Interviewer: The target is a PaaI family thioesterase from Lichenicola.

Target sequence: MPDIGTTPPPAGFVRLPMAGVADFTARNLPLHVRTEDGHLIGGFRVGAEHCNPAGTCHGGMIATFCDILLAFGGMFEGRLETMILPTISLSIDYLAPARPGAWMEARADIIKTTRTMLFAQAVLHTDGAASARVNGVFKVPKPDPSAIDTGAWLRGLLGV

Starting minibinder: SKKVKKVIRKILYAIRKEIKKGFSSEKLMVAGILGQRALYSGNPSEEEVKEILENIEELSEEEKKAFLEEFRKAQ

Predicted complex (target, then binder):
């Protein structure tokens, strides 16, 4: 029996529960997360609403996924007590298209964290095949004891 | 207002404390995001503050009431 709109994510992924905020991410990216060996892995199922007129996932949507994944990975792994990491740069090589129904995922690899900057990368896989690679540079904000700690929240969500 | 911002920061500290304990509900993160928006604006309505507090299920009703009264005094 077809179960339209309810295809499960791959094993281990938990849907990020952000629907009540109605921000850019909540409206556009149905992000799922898991952890493996202390790294954050993010993924989403490509929907028709993510596609260009040719029926493949829009490069801008892939960039949105990369931006959010690397920032969340940095906060999750780096224990950076902040709500967001502002993006300085994001560089993406698009290697293969992704179509509606495909599962796109990546592990956020945190390469270096300084007091003010975080360097991260990922290779995106669509249904198991490499489909893009990304490098990102982010600003590490000054500590703010009232800021929501997104990394801690993600660790709690994932039981770590 | 400076007084209002101080109250909002107290609410954000409470949210952060619950997250540090390991609570990770969607509502708790929603409260945090709404609280950060209220802090940035500096002029949230009472309805916005009530919404923030309603999303913090880890606080007792007495604690929520105390924060709301503090907000009312700060206006």
């Amino acid at each position: 029996m077809p179960d339209i709109g309810t295809t499960p994510p791959p094993a281990g992924f938990v849907r990020l529960p952000m629907a009540g905020v109605a921000d850019f991410t909540a409206r556009n990216l149905p992000l799922h997360v898991r952890t493996e060996d202390g790294h954050l892995i993010g993924g989403f199922r490509v929907g028709a609403e993510h596609c260009n007129p040719a029926g493949t996932c829009h490069g801008g949507m892939i960039a949105t996924f990369c931006d959010i994944l690397l920032a969340f990975g940095g906060m999750f792994e780096g224990r950076l007590e902040t709500m967001i990491l502002p993006t300085i740069s994001l560089s993406i090589d698009y290697l293969a298209p992704a179509r509606p129904g495909a599962w796109m995922e990546a592990r956020a690899d945190i390469i270096k964290t300084t007091r003010t900057m975080l360097f991260a990368q990922a290779v995106l896989h669509t249904d198991g095949a490499a489909s893009a690679r990304v490098n990102g540079v982010f600003k590490v904000p000054k500590p703010d004891p009232s800021a929501i700690d997104t990394g801690a929240w993600l660790r709690g969500l994932l039981g770590v | 207002s400076k007084k209002v911002k101080k109250v909002i920061r107290k609410i954000l500290y409470a949210i952060r404390k619950e997250i540090k304990k390991g609570f990770s509900s969607e509502k708790l993160m929603v409260a945090g995001i709404l609280g950060q928006r209220a802090l940035y604006s500096g002029n949230p309505s009472e309805e916005e503050v009530k919404e923030i507090l309603e999303n913090i299920e880890e606080l007792s009703e007495e604690e929520k009431k105390a924060f709301l009264e503090e907000f009312r005094k700060a206006q």

All structures and binding outcomes here are computed, and none is measured.

The first round makes the binder swaps S24G+V30A+Q36L. S24 hydrogen-bonds to target W153 and L157, V30 rests on target G20 and V21, and Q36 meets target M83 and S146. What happens?

Designer: Predicted binding is much weaker, with no reliable placement of the binder. Glycine may loosen the binder's loop, though any of the swaps could be responsible. The start remains the running best.

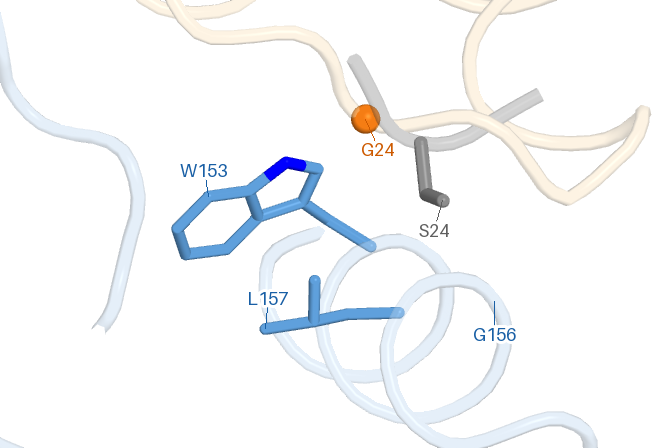
S24G beside target W153, G156 and L157, with the old side chain gray, the new one orange and target residues blue. Each close-up shows one of several predicted models, with close polar atoms joined by dashes; the text follows the consensus of the predictions, so the two can differ.

Interviewer: What about S24A+V30S+L39F, revisiting two of those sites and changing L39, which grazes target S146?

Designer: Predicted binding is stronger, making this the running best. A24 keeps the backbone hydrogen bond to target W153, S30 bonds to the backbone of target G20, and F39 still only grazes. Serine's hydroxyl may suit that target loop, but its effect isn't isolated.

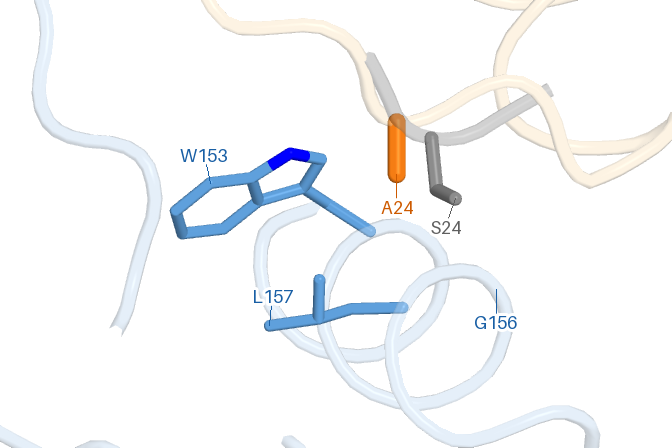
S24A with target W153, G156 and L157.

Interviewer: Next is S30E+Q36L+F67L. S30 bonds to target G20, while Q36 now touches target M83 and A147 and bonds to the backbone of target I148. F67 has no steady contact.

Designer: Binding is predicted to be far weaker. E30 and L36 touch target V21 and M83 respectively, without those hydrogen bonds. Binder R37 also loses a salt bridge to target D23, and binder Y40 its bond to target D144. Losing these polar links plausibly matters.

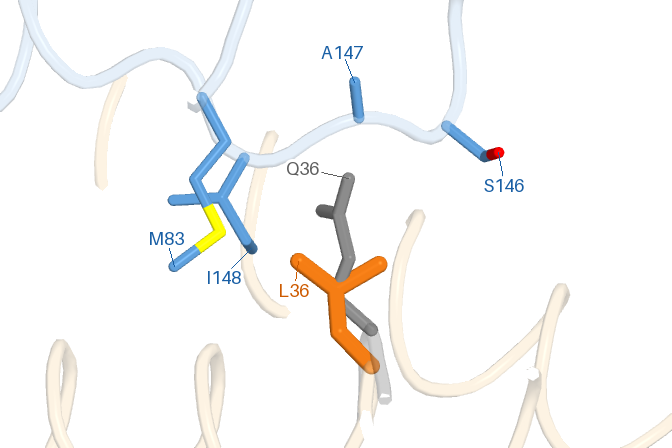
Q36L with target M83, S146, A147 and I148.

Interviewer: And I19A+A24G+L34K? I19, in the first helix, sits against target I148, A152 and W153. A24 meets target W153 and L157, and L34 touches target V21.

Designer: That gives much weaker predicted binding and no dependable pose. Trimming isoleucine and putting a charge beside valine probably both sacrifice hydrophobic contact.

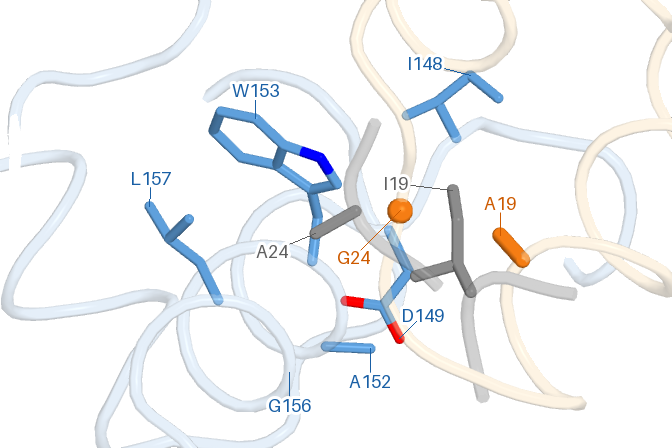
I19A+A24G with target I148, A152, W153 and L157.

Interviewer: Take S30E+G35A+Q36L+Y40F, all in the second helix. S30, Q36 and Y40 hydrogen-bond to target G20, I148 and D144 respectively, while G35 has no regular partner.

Designer: Predicted binding weakens sharply, and the binder's position becomes uncertain. Leucine and phenylalanine side chains cannot make the hydrogen bonds they replace, which may contribute.

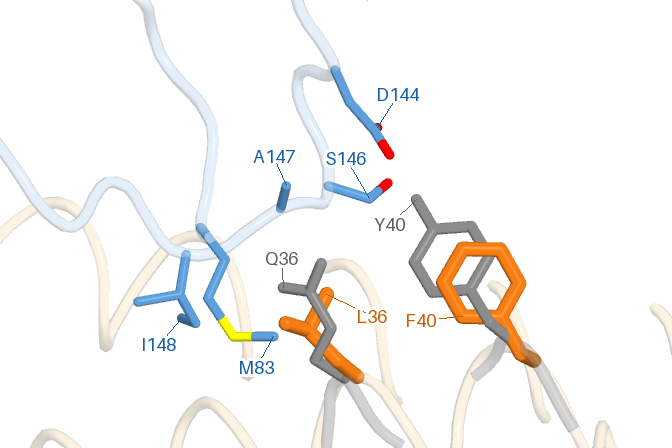
Q36L+Y40F, laid onto the earlier pose, with target M83, D144 and I148.

Interviewer: How does S30K+F39L+Y40R fare? It replaces the partners of target G20 and D144, along with the ring grazing target S146.

Designer: It is weaker in predicted binding. K30 lies against target G20 and V21 without the hydrogen bond, L39 remains marginal, and R40 finds no steady partner. Binder R16 also loses packing along target S146 to I148. The positive charges seem to offer nothing in exchange for the lost bonds.

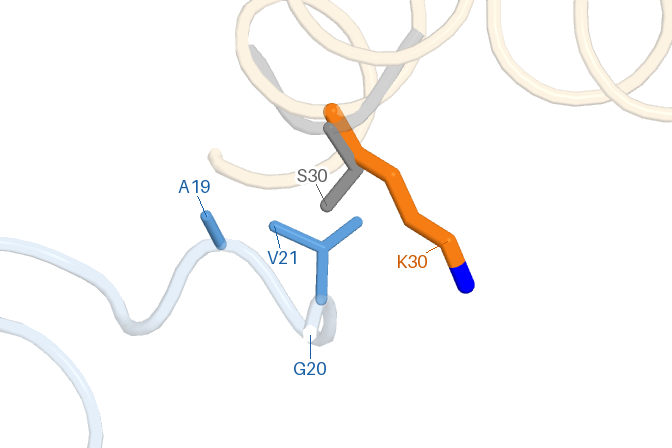
S30K with target A19, G20 and V21.

Interviewer: Then comes R9M+Q36F+Y40Q. R9 hardly reaches target S146, Q36 meets target M83, A147 and I148, and Y40 bonds to target D144.

Designer: Predicted binding strengthens, and this becomes the running best. M9 rests on target P145 and S146, F36 covers target M83, S146 and A147, and Q40 hydrogen-bonds to target S146. Broader coverage of this loop may outweigh the lost bonds to target I148 and D144, though no single swap can take the credit.

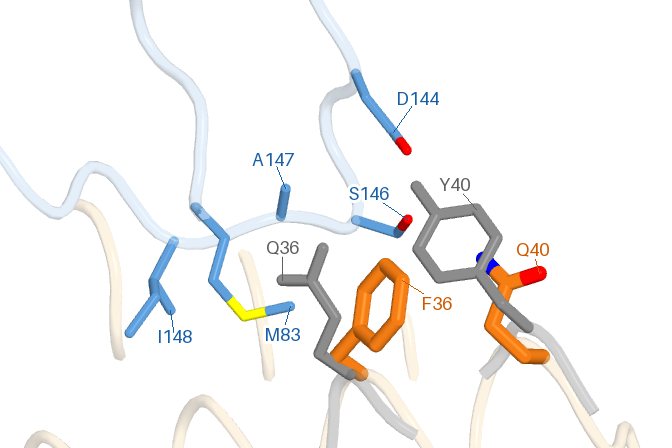
Q36F+Y40Q with target M83, D144, S146, A147 and I148.

Interviewer: What of V4I+L12V+F23H+K73E? L12 touches target S146, F23 brushes target W153, and V4 and K73 make no lasting contact.

Designer: The prediction is stronger binding, so all four swaps carry forward. V12 and H23 keep the same contacts, I4 and E73 add none, and binder R16 loses a hydrogen bond to target A147. The contacts don't explain the gain.

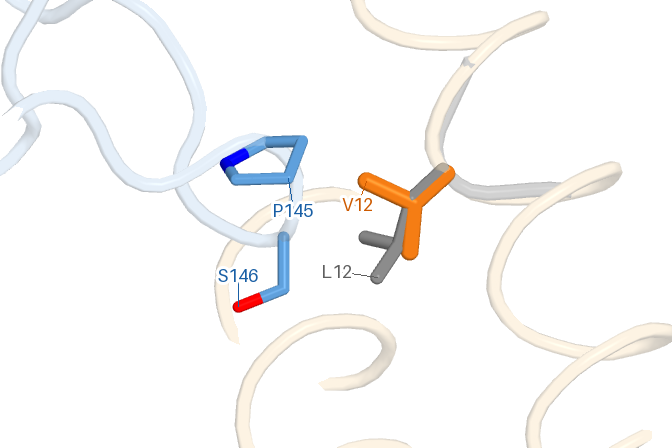
L12V with target P145 and S146.

Interviewer: Now R16I+I19D+A24Y. R16 bonds to the backbone of target P145 and lies against target I148. I19 meets target I148, A152 and W153, and A24 meets target W153, G156 and L157.

Designer: Predicted binding is far weaker, with no trustworthy pose. Possible causes are losing arginine's hydrogen bond, burying a charge in a hydrophobic patch, and crowding the target helix with tyrosine.

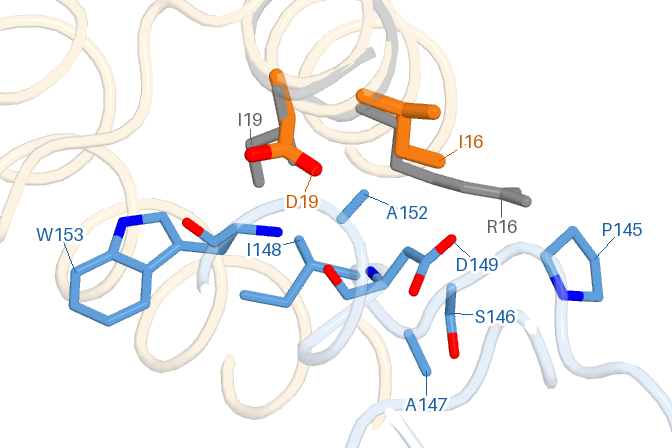
R16I+I19D, laid onto the earlier pose, with target P145, I148, A152 and W153.

Interviewer: And G22S+A24L+R37M? G22 skims target G156, A24 sits against that same helix, and R37 bonds to the backbone of target A22.

Designer: Much weaker binding is predicted, and the arrangement is unresolved. Leucine may be too large for alanine's niche, and methionine cannot donate arginine's hydrogen bond.

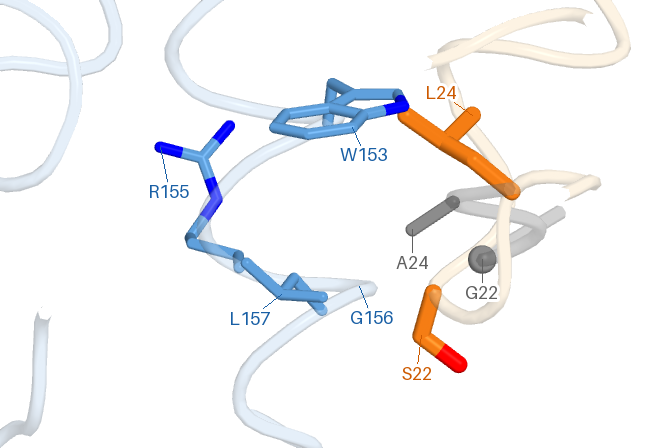
G22S+A24L, laid onto the earlier pose, with target W153, G156 and L157.

Interviewer: Consider R16V+E26F+F39L. R16 holds target P145, E26 runs along target P17, M18 and A19, and F39 now rests on target S146.

Designer: Predicted binding comes out much weaker. With no reliable pose, I can only infer that valine lacks arginine's reach and bonding, or that a rigid ring fits poorly where glutamate lies.

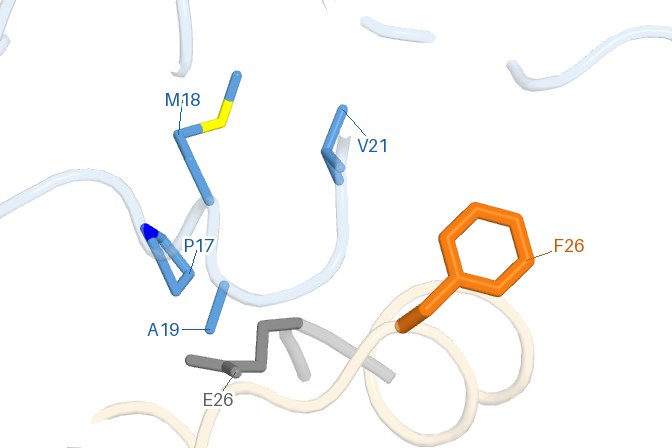
E26F with target P17, M18, A19 and V21.

Interviewer: What does M9A+S30D+I33F do? M9 covers target P145 and S146, S30 now only brushes target A19 to V21, and I33 touches target V21.

Designer: It greatly weakens predicted binding. A9 loses its contacts, D30 meets target V21, and F33 reaches target V21 and M83. Meanwhile binder E26 and L34 lose target M18 and V21 respectively. The new contacts may come at their neighbors' expense.

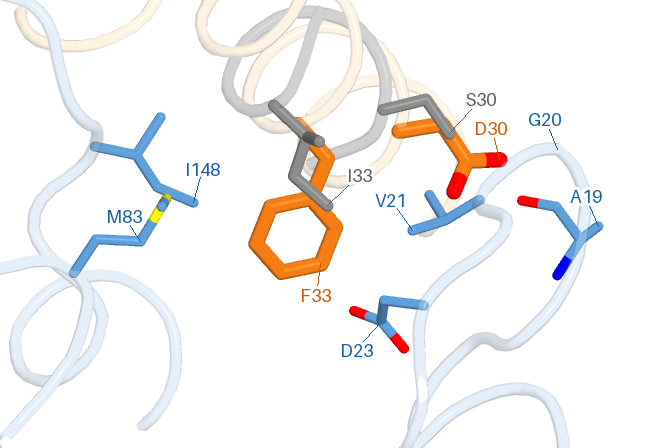
S30D+I33F with target G20, V21, D23 and M83.

Interviewer: How about I15F+G32K+F39Y? I15 and G32 both graze target I148, and F39 lies on target S146.

Designer: Predicted binding is far weaker, and no clear pose emerges. Light contact need not mean spare room, so larger side chains could crowd target I148 or disturb the binder's own fold.

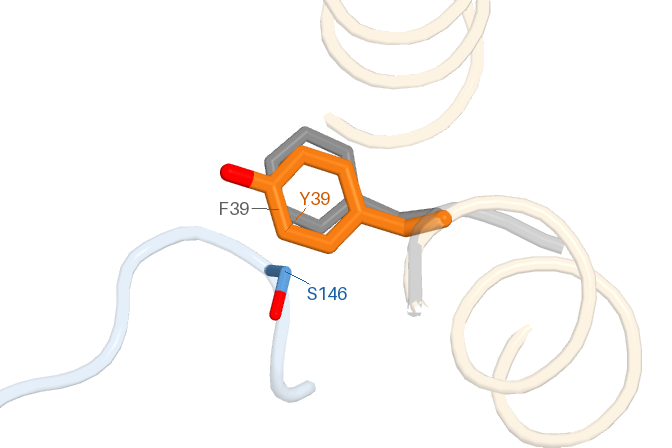
F39Y, laid onto the earlier pose, with target S146.

Interviewer: Next is E26R+L34W+F36W+Q40I. E26 meets target P17 to A19, L34 touches target V21, F36 covers target M83, S146 and A147, and Q40 bonds to target S146.

Designer: Expected binding is much weaker, with the placement in doubt. A reversed charge, two bulky tryptophans and the removal of a hydrogen-bonding group are all candidate causes.

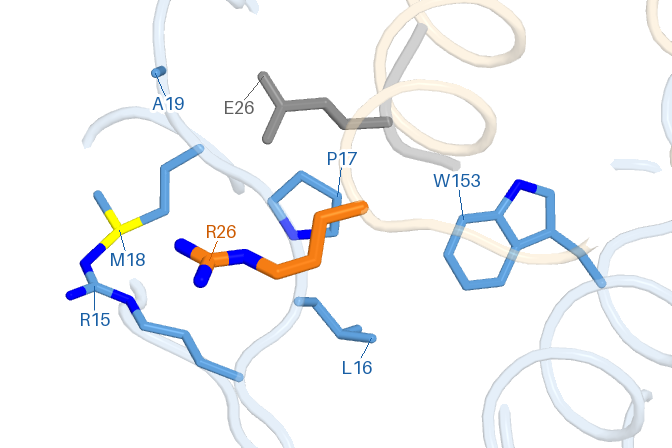
E26R with target R15, P17, M18 and A19.

Interviewer: And I15A+G32D+R37N? I15 and G32 border target I148, while R37 bonds to target A22.

Designer: This round gives far weaker predicted binding and no credible pose. Aspartate may be poorly solvated beside the hydrophobic target I148, and asparagine may be too short to reach target A22.

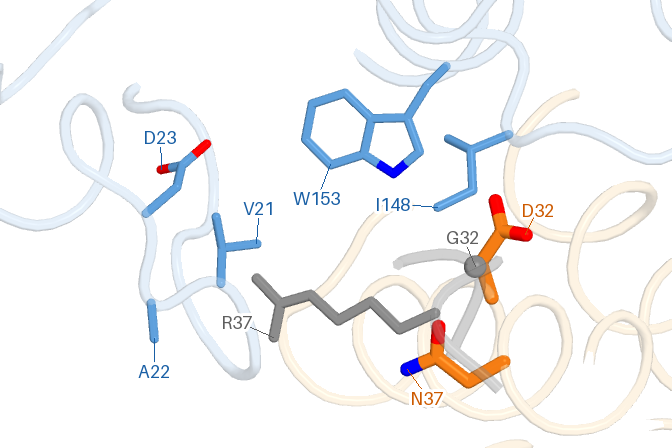
G32D+R37N with target A22, D23, I148 and W153.

Interviewer: What follows from R16E+A24P+F39Y? R16 bonds to target P145, A24 nestles by target W153, and F39 touches target S146.

Designer: A large weakening of predicted binding, without a settled pose. Glutamate cannot donate a hydrogen bond to a backbone carbonyl, and proline could distort the binder's loop.

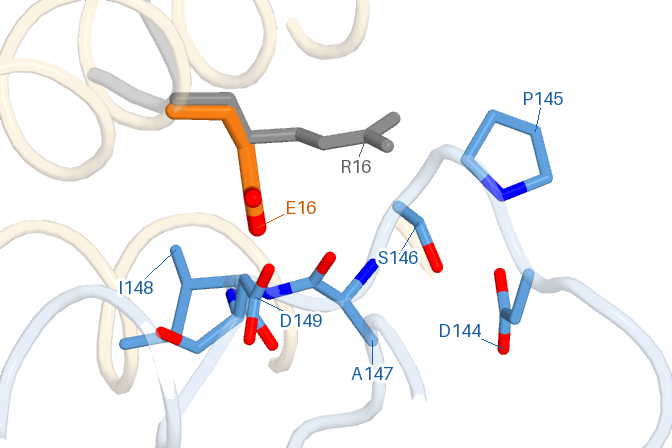
R16E, laid onto the earlier pose, with target D144, P145 and I148.

Interviewer: Take I19W+M29R+F36Y+F39L. I19 and M29 both press on target I148 and W153. F36 and F39 share target S146, with F36 also on target M83 and A147.

Designer: Modelled binding is much weaker, and the contacts can't be read reliably. I suspect the added bulk and charge around target I148 and W153, though the other swaps may contribute.

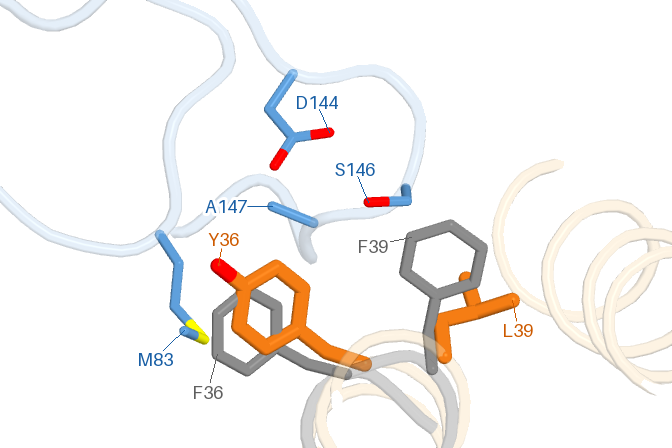
F36Y+F39L with target M83, D144, S146 and A147.

Interviewer: And E26Q+R37Y+F39M? E26 lies along target P17 to A19, R37 bonds to target A22, and F39 rests on target S146.

Designer: Predicted binding is far weaker. Q26 touches target P17 and M18, bonding to the latter's backbone, and M39 keeps target S146. But Y37 has no steady contact, and binder Q40 loses its bond to target S146. Those losses may outweigh the new bond.

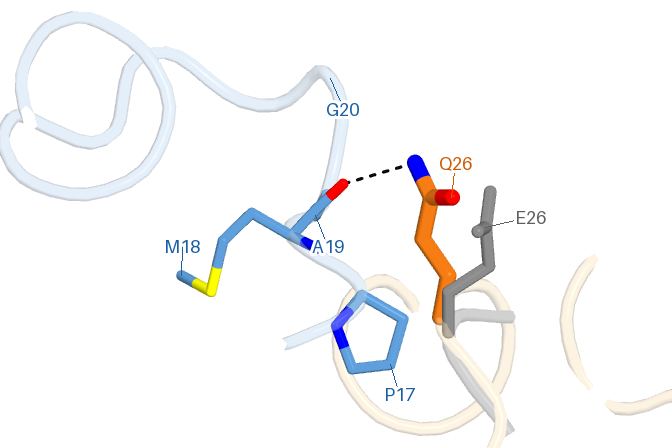
E26Q with target P17, M18, A19 and G20.

Interviewer: Which design is best overall?

Designer: The one from round eight, carrying V4I+R9M+L12V+F23H+S24A+V30S+Q36F+L39F+Y40Q+K73E. Its predicted binding is far stronger than the start's, and its interface is modelled with confidence.

Its sequence: SKKIKKVIMKIVYAIRKEIKKGHASEKLMSAGILGFRAFQSGNPSEEEVKEILENIEELSEEEKKAFLEEFREAQ

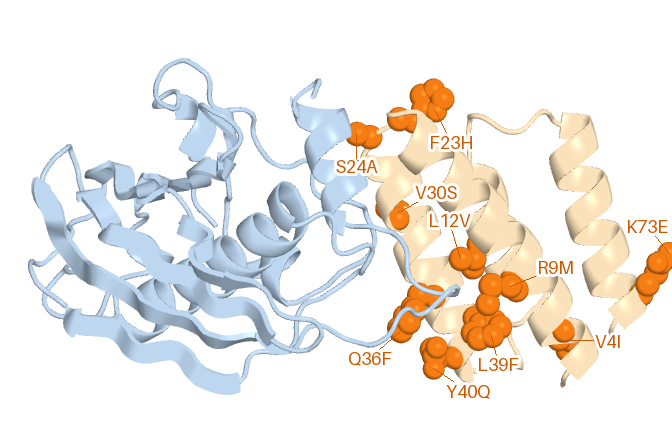
The whole final complex, with the target pale blue, the binder pale orange and side chains that differ from the start as orange spheres.

Interviewer: So what does this target want from a binder?

Designer: The predictions favor hydrophobic side chains of moderate size, binder I19 and M29, against target I148 and W153, with a small alanine at binder position 24 beside target W153, G156 and L157.

Along target P145 to I148, they favor nonpolar cover from binder M9, V12, F36 and F39, with F36 also reaching target M83. Long polar side chains, binder R16 and Q40, add hydrogen bonds there.

On the target loop from P17 to A22, they favor binder E26 alongside, a small neutral S30, aliphatic I33 and L34 on target V21, and binder R37 reaching the backbone of target A22.

As for what to avoid in the binder, predicted binding is weaker in designs that replace R16 or R37, put charge at 19, 29, 30, 32 or 34, or place glycine, proline or a large residue at 24. The same holds for leucine, tyrosine or tryptophan at 36, so hydrophobicity or a ring alone may not suffice there. Every round combines swaps, so each of these preferences remains an inference.